# A nanobody against a response regulator domain

A surface that mixes charged side chains with small nonpolar ones poses a double problem: a binder must accommodate the charges while covering ground that offers little to grip. The site considered here, on a response regulatory domain-containing protein from the Bacteria candidate phyla, combines arginines and an aspartate with alanine-rich helix and loop segments. The binder is a nanobody (VHH). All structures and binding effects described here come from computation rather than measurement.

Target sequence: MPTILIADDEPNIVELVRVTLEDERILIVEALDGETALALAETHRPDLVLLDVHLPDVSGLEVCAQLRRDARFASMRIVMLTAAAQDDDVVRGLAAGADHYLTKPFSPVRLLGLIETLLPHSVVWQRG

Starting nanobody: EVQLVESGGGLVQAGGSLRLSCVASGITSISGRMAWYRQPPGNERDWVATIYLSLPEYADSVKGRFTVSRDNAKNTLYLQMNSLEPEDTATYYCWDNERRIWGQGTLVTVSS

Predicted starting complex, target first:
Amino acid sequence: MPTILIADDEPNIVELVRVTLEDERILIVEALDGETALALAETHRPDLVLLDVHLPDVSGLEVCAQLRRDARFASMRIVMLTAAAQDDDVVRGLAAGADHYLTKPFSPVRLLGLIETLLPHSVVWQRG
Amino acid sequence: EVQLVESGGGLVQAGGSLRLSCVASGITSISGRMAWYRQPPGNERDWVATIYLSLPEYADSVKGRFTVSRDNAKNTLYLQMNSLEPEDTATYYCWDNERRIWGQGTLVTVSS
């Protein structure tokens, strides 16, 4: 069963992710700050991390870099959540090891489409 | 059936240099993010360097001594290692991020 970690301090974003994926065979793990996100990544070894650039304790860019320094997480997919696509942080995030970005606000359809692209073999879609 | 084959490892004295190669087979081009990792004897596999497009990044322990590069015409990723130290002793692995595959590794031993 694929595991997705959402790291965002905005409860509405976390809820959107939870509700969007509740009918899928996906385990959702939630973090409201970078320290918690790193600890949960080690414990749960998620297949995908949705990672906000602006976390209350540390930059999401630094979290991304730390995850990529650990070979255990080399195959982990990382998507940066950002307020704007032309943000310098998006370019730096991709360079640091993120696989993609997603501009907030995003729709459930956009989120599902991106997950399907990044985890096509790991996700069991329940919609017929 | 894409495979990554590292080469260029060996025994070298401290202060010396080696150039590692990682050749991708079964494809016409490497693309996306490529990286080097290393596993010292008895330790975990640690990140060394990444290259995305033409943008390299390095672990603090190798900055200024190692250079990662890519030759797309040869489907080859390189790691130039200068000013080698005994702590650089490890098996070096190539990682293709797009395909999620590891090479088999090449051993580098740095003697004092």

Numbering is sequential along each chain, not an antibody scheme. Each candidate mutates the running best, initially the starting nanobody, and is compared with it.

## 1. R100L

Predicted binding after R100L is worse than that of the running best. In CDR3, the binder's R100 forms a salt bridge with target D99, hydrogen-bonds to the backbone of S75 and lies against S75 and R77, despite nearby positive charge from R68 and R77. Leucine can make neither polar interaction, which may explain why no reliable pose emerges.

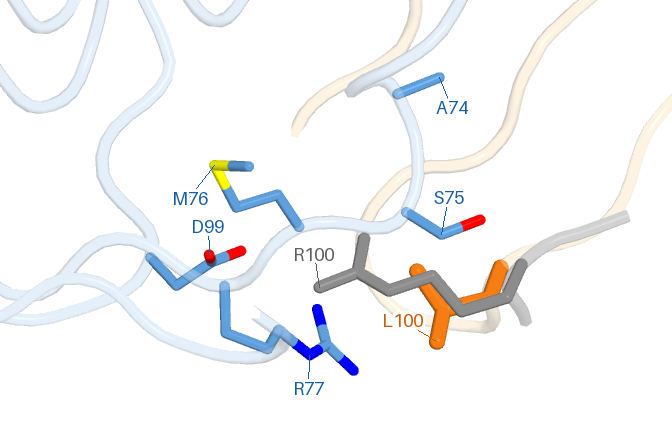
R100L beside target S75, R77 and D99, with the old side chain gray, the new one orange and target residues blue, as in all close-ups. Only one of the repeated predictions is pictured each time, with dashes for its possible hydrogen bonds; only those that persist from model to model count as bonds in the text.

## 2. R33Y

For R33Y, the prediction is greatly enhanced binding. In CDR1, arginine touches only target G97, whereas tyrosine also rests against R68. A neutral ring probably suits that positive neighbor better than another cation does. The binder's N97 shifts its hydrogen bond from target D99 to R68, and its R100 gains one to the M76 backbone. R33Y is carried forward.

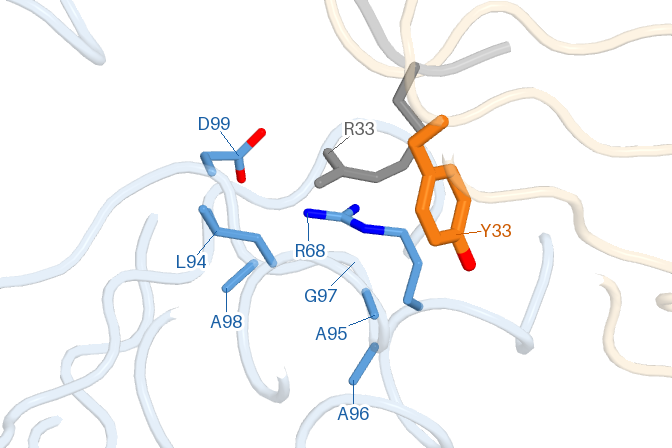
R33Y with target R68, G97 and D99.

## 3. Y33G/R100L

The modelled effect of Y33G/R100L on target engagement is a large reduction. The binder gives up both the ring against target R68 and G97 and the salt bridge to D99, and finds no dependable pose. R100L already unsettles the pose alone, so glycine's share is unclear.

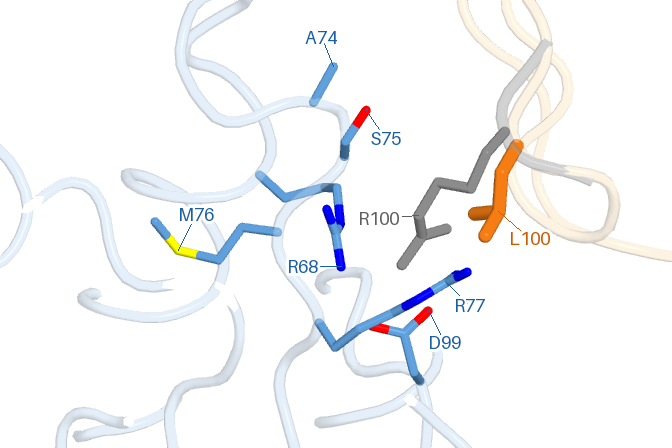
R100L, laid onto the earlier pose, with target S75, R77 and D99.

## 4. N97Y/R100N

With N97Y/R100N in place, the nanobody is expected to bind about as well as the running best. It sits differently, however. Leaving target R68 and D99 behind, the binder's Y97 meets N12, I13 and P105, while its N100 meets N12 and E15. The tie therefore says little about how these side chains suit the original site. Neither is kept.

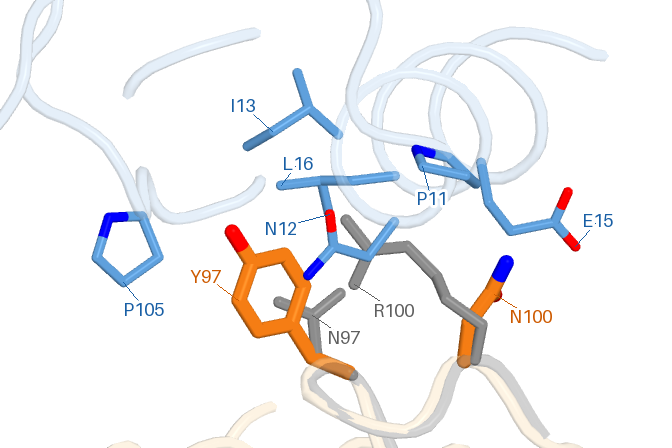
N97Y/R100N, with the old binder laid onto the new pose, near target N12, I13, E15 and P105.

## 5. Y52T

Y52T sends predicted binding far down. The binder's Y52, in CDR2, covers target L94 and A95 on a helix. Threonine keeps A95 and hydrogen-bonds to its backbone, but no longer reaches L94. The new bond apparently cannot repay the loss of a broad nonpolar face.

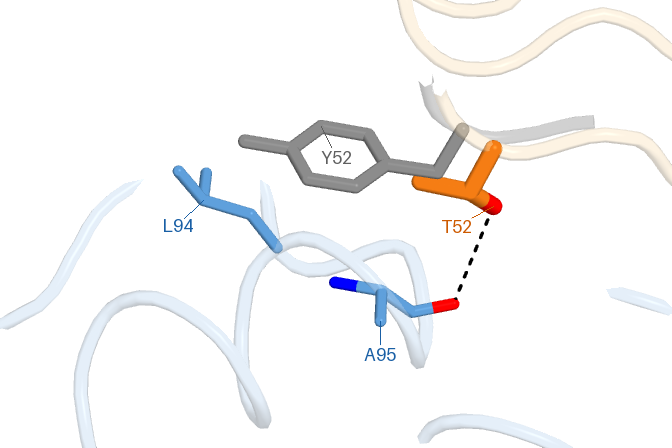
Y52T with target L94 and A95.

## 6. G32L/E98D

Computed binding after G32L/E98D is weaker than that of the running best. Binder position 32 makes no lasting contact as glycine or leucine, and either acid at position 98 only grazes target R77. The contacts do not explain the decline.

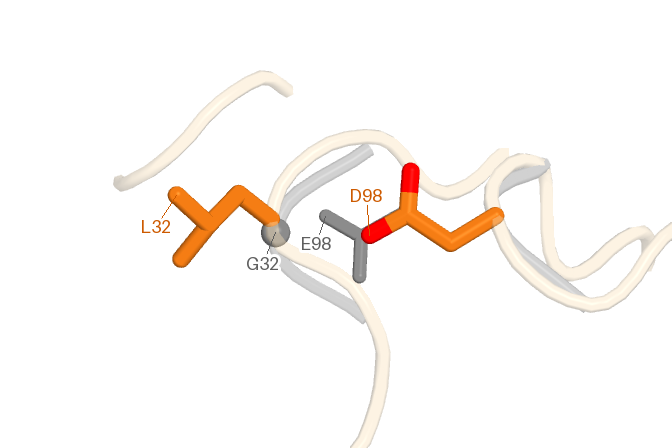
G32L/E98D, with no target residue close enough to draw.

## 7. Y33G/Y52K

For Y33G/Y52K, the prediction is sharply reduced binding, with no trustworthy pose. The binder loses the rings that cover target R68, G97, L94 and A95. Glycine presumably leaves a gap, and lysine brings charge to a nonpolar patch, though their effects cannot be separated.

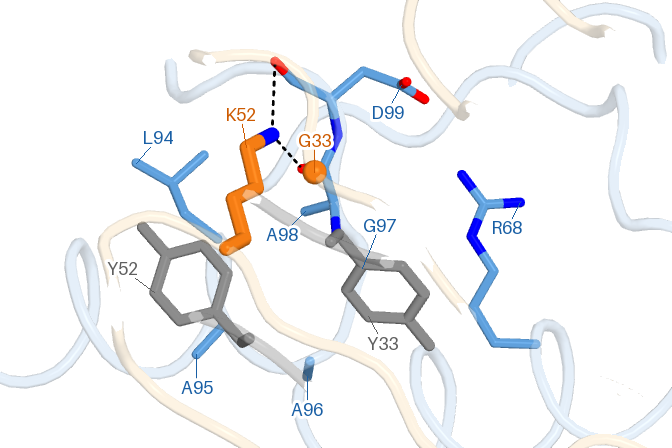
Y33G/Y52K with target R68, L94, A95 and G97.

## 8. E98Y

The modelled effect of E98Y is reduced engagement. The binder's glutamate only brushes target R77, and tyrosine finds no steady partner. Losing a negative charge near that arginine might matter, but the earlier candidate with aspartate here also declines, and the contacts settle nothing.

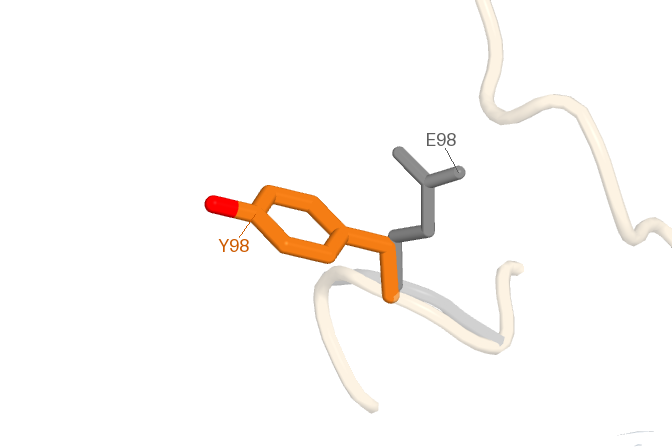
E98Y, with no target residue within drawing distance.

## 9. Y52F/R100K

With Y52F/R100K in place, the nanobody is expected to bind better. Phenylalanine covers target L94 and A95 as tyrosine does, suggesting that the hydroxyl is dispensable. Lysine retains the D99 salt bridge and the contacts with S75 and R77, but gives up the backbone hydrogen bonds to S75 and M76. Neither mutation can be credited alone, and both are carried forward.

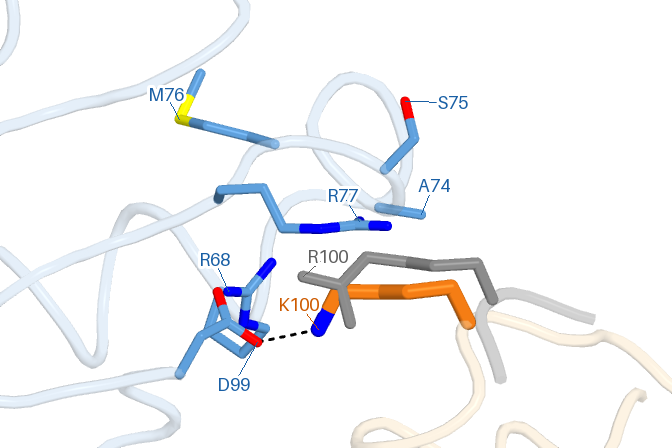
R100K with target S75, M76, R77 and D99.

## 10. N97H

N97H lowers predicted binding. In the running best, the binder's N97 hydrogen-bonds to target R68 and the backbone of G97. Histidine keeps the backbone bond and still touches R68, but loses the bond to it, while the binder's Y33 loses its own R68 contact. The compact amide seems to fit this junction better.

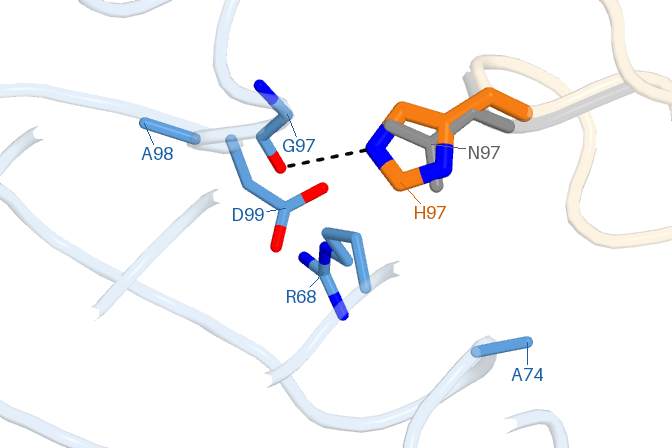
N97H with target R68 and G97.

## 11. K100Y

Predicted binding after K100Y is far worse than that of the running best. Tyrosine cannot replace the binder's salt bridge to target D99, and the pose becomes uncertain. Together with the leucine result, this suggests that bulk is no substitute for positive charge at this site.

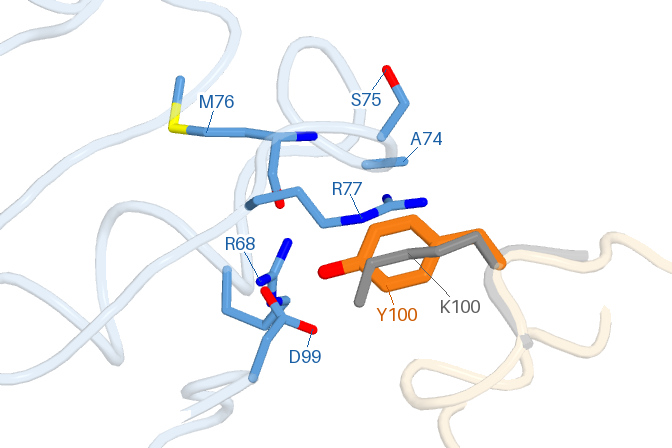
K100Y, laid onto the earlier pose, with target S75, R77 and D99.

## 12. N97F/K100R

For N97F/K100R, the prediction is greatly reduced binding, without a convincing pose. Arginine pairs with target D99 in earlier designs, so suspicion falls on phenylalanine, which cannot hydrogen-bond to R68 or G97 through its side chain. The paired change does not prove this.

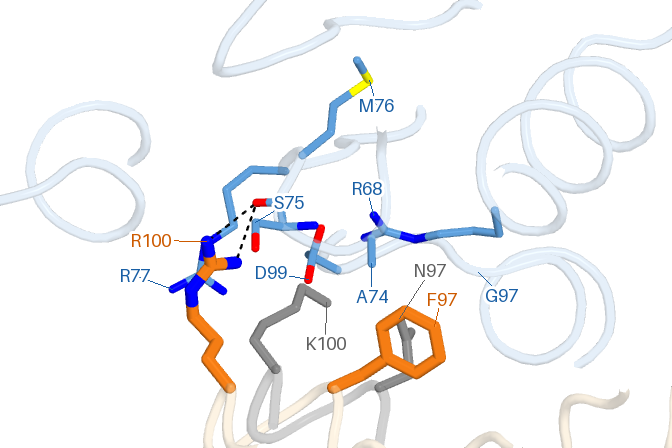
N97F/K100R with target R68, G97 and D99.

## 13. F52I/W95I

The modelled effect of F52I/W95I is a steep loss of engagement, and no firm pose remains. The binder's F52 covers target L94 and A95, and its W95, in CDR3, rests on A74. Isoleucine is also nonpolar, but probably lacks the reach and flat face of these rings.

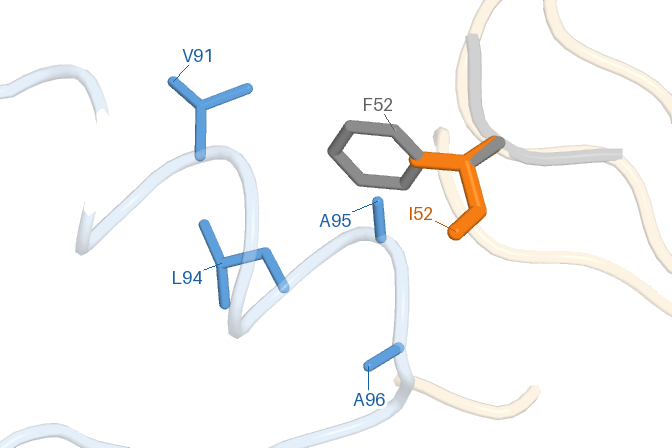
F52I, laid onto the earlier pose, with target V91, L94 and A95.

## 14. F52M/E57W

With F52M/E57W in place, the nanobody is expected to bind less well. It loses the ring on target L94 and A95, along with a salt bridge from its E57 to target R69. The pose changes, putting methionine against target L16 and tryptophan against I13 and P105. These nonpolar contacts apparently do not make up the loss.

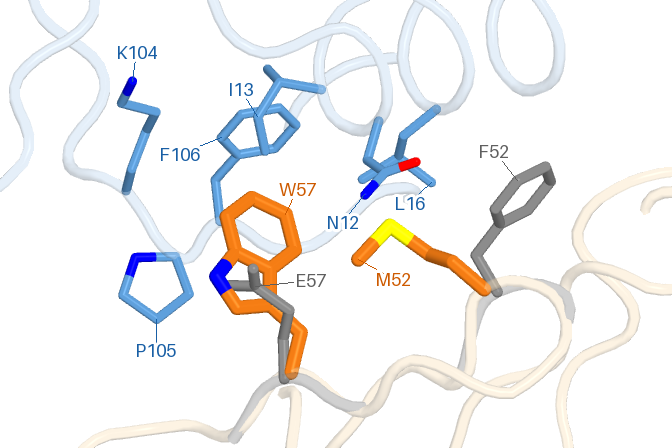
F52M/E57W, with the old binder laid onto the new pose, near target I13, L16 and P105.

## 15. T50N/P56T

T50N/P56T raises predicted binding. Neither original CDR2 residue holds a steady contact; afterward, asparagine lightly touches target R69 and A95, while threonine still has no partner. Elsewhere, the binder's Y33 gains target A96 and its L55 gains A95. The benefit may be indirect, through a better-seated loop. Both mutations are carried forward.

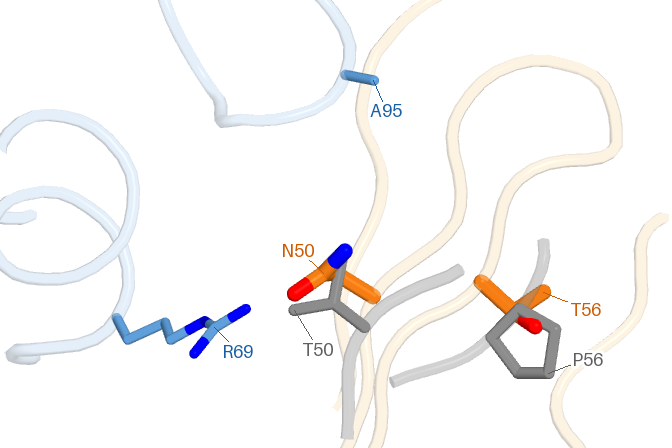
T50N/P56T with target R69 and A95.

## 16. F52I/W95S

Computed binding after F52I/W95S falls far below that of the running best. Again the rings over target L94, A95 and A74 are removed together, and no credible pose results. Small, polar serine offers no rescue, but which loss matters more remains unresolved.

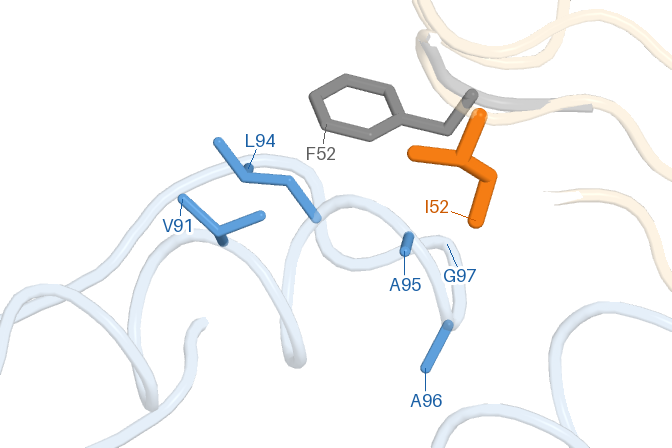
F52I, laid onto the earlier pose, with target L94, A95 and A96.

## 17. Y33F/F52M

For Y33F/F52M, the prediction is much weaker binding. Methionine still reaches target L94 and A95, but phenylalanine at binder position 33 keeps only G97, losing R68, A95 and A96. The binder's Y37 and L55 also lose contacts. The tyrosine hydroxyl may help seat its ring, although methionine could share the responsibility.

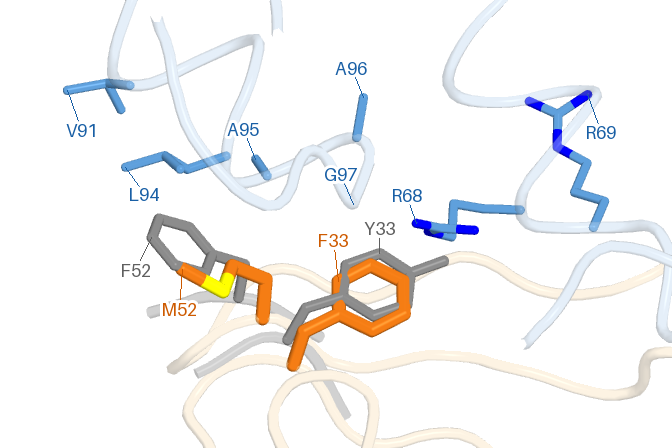
Y33F/F52M with target R68, L94, A95, A96 and G97.

## 18. N50S/N97I

The modelled effect of N50S/N97I is a large drop in engagement, leaving the pose undetermined. The binder's N50 makes only glancing contacts, whereas its N97 hydrogen-bonds to target R68 and G97. Isoleucine's nonpolar side chain is the likelier cause, though it is not tested alone.

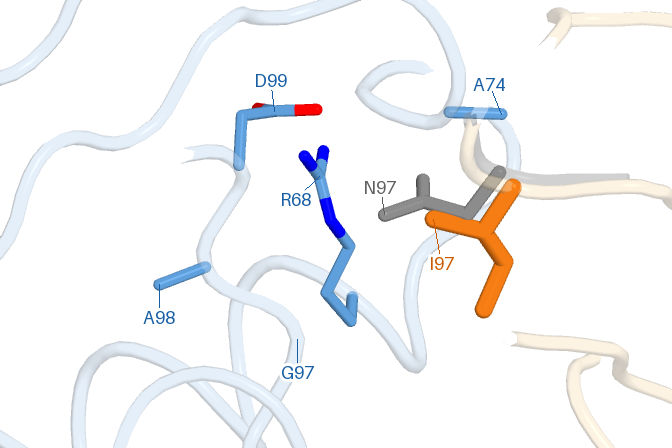
N97I with target R68, G97 and D99.

## 19. Y33R/N50T

With Y33R/N50T in place, the nanobody is expected to bind far worse. Both restore starting residues. Arginine hydrogen-bonds to the backbone of target A95 but brings its charge close to R68, and the binder's N97 loses its bond to R68. Threonine makes no steady contact. Repulsion is a plausible contributor, consistent with the earlier gain from R33Y alone.

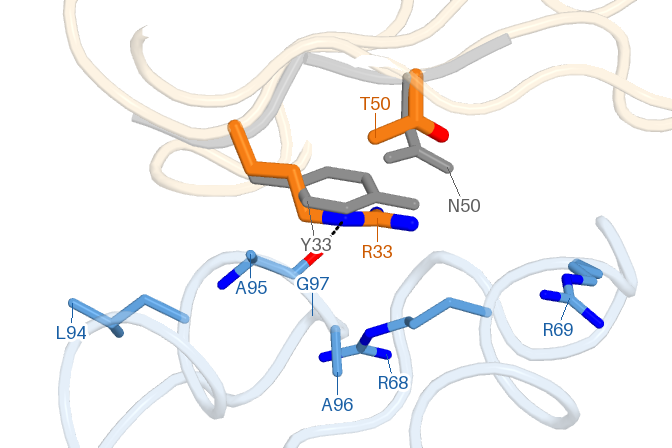
Y33R/N50T with target R68, R69, A95 and G97.

## What the target asks of a binder

The best design overall is candidate 15, carrying R33Y/T50N/Y52F/P56T/R100K. It is predicted to bind far better than the starting nanobody, with a confidently modelled interface.

Final nanobody: EVQLVESGGGLVQAGGSLRLSCVASGITSISGYMAWYRQPPGNERDWVANIFLSLTEYADSVKGRFTVSRDNAKNTLYLQMNSLEPEDTATYYCWDNERKIWGQGTLVTVSS

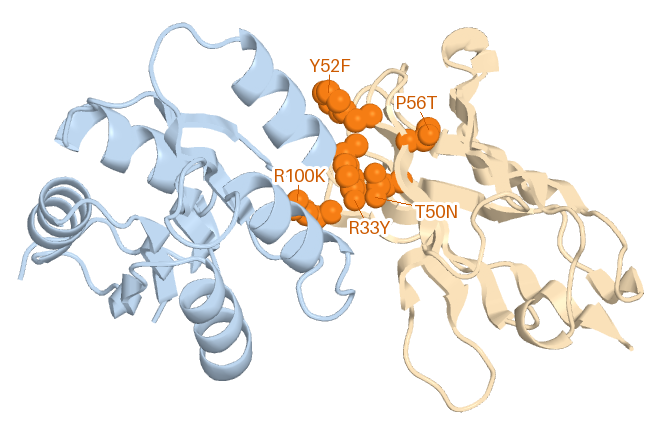
The final complex, with the target pale blue, the binder pale orange and side chains that differ from the start as orange spheres.

The predictions favor aromatic cover supported by well-placed polar groups. Binder position 33 prefers tyrosine against target R68 and A95 through G97, and position 52 a ring over L94 and A95. Position 97 favors asparagine, bonding to target R68 and G97, while position 100 needs lysine or arginine to pair with D99 in this pose.

The binder's W95 on target A74 appears worth retaining, although it is never mutated alone, and its N50 and T56 are supported only as a pair. Framework residues Y37, R45, W47 and W102 complete the interface along target R68, R69, A71 and A74, but remain untested.

The predictions argue against positive charge at binder position 33, small side chains at 52, bulky replacements at 97 and neutral ones at 100 at this site, and against assuming that a residue with little contact, such as the binder's E98, is free to change.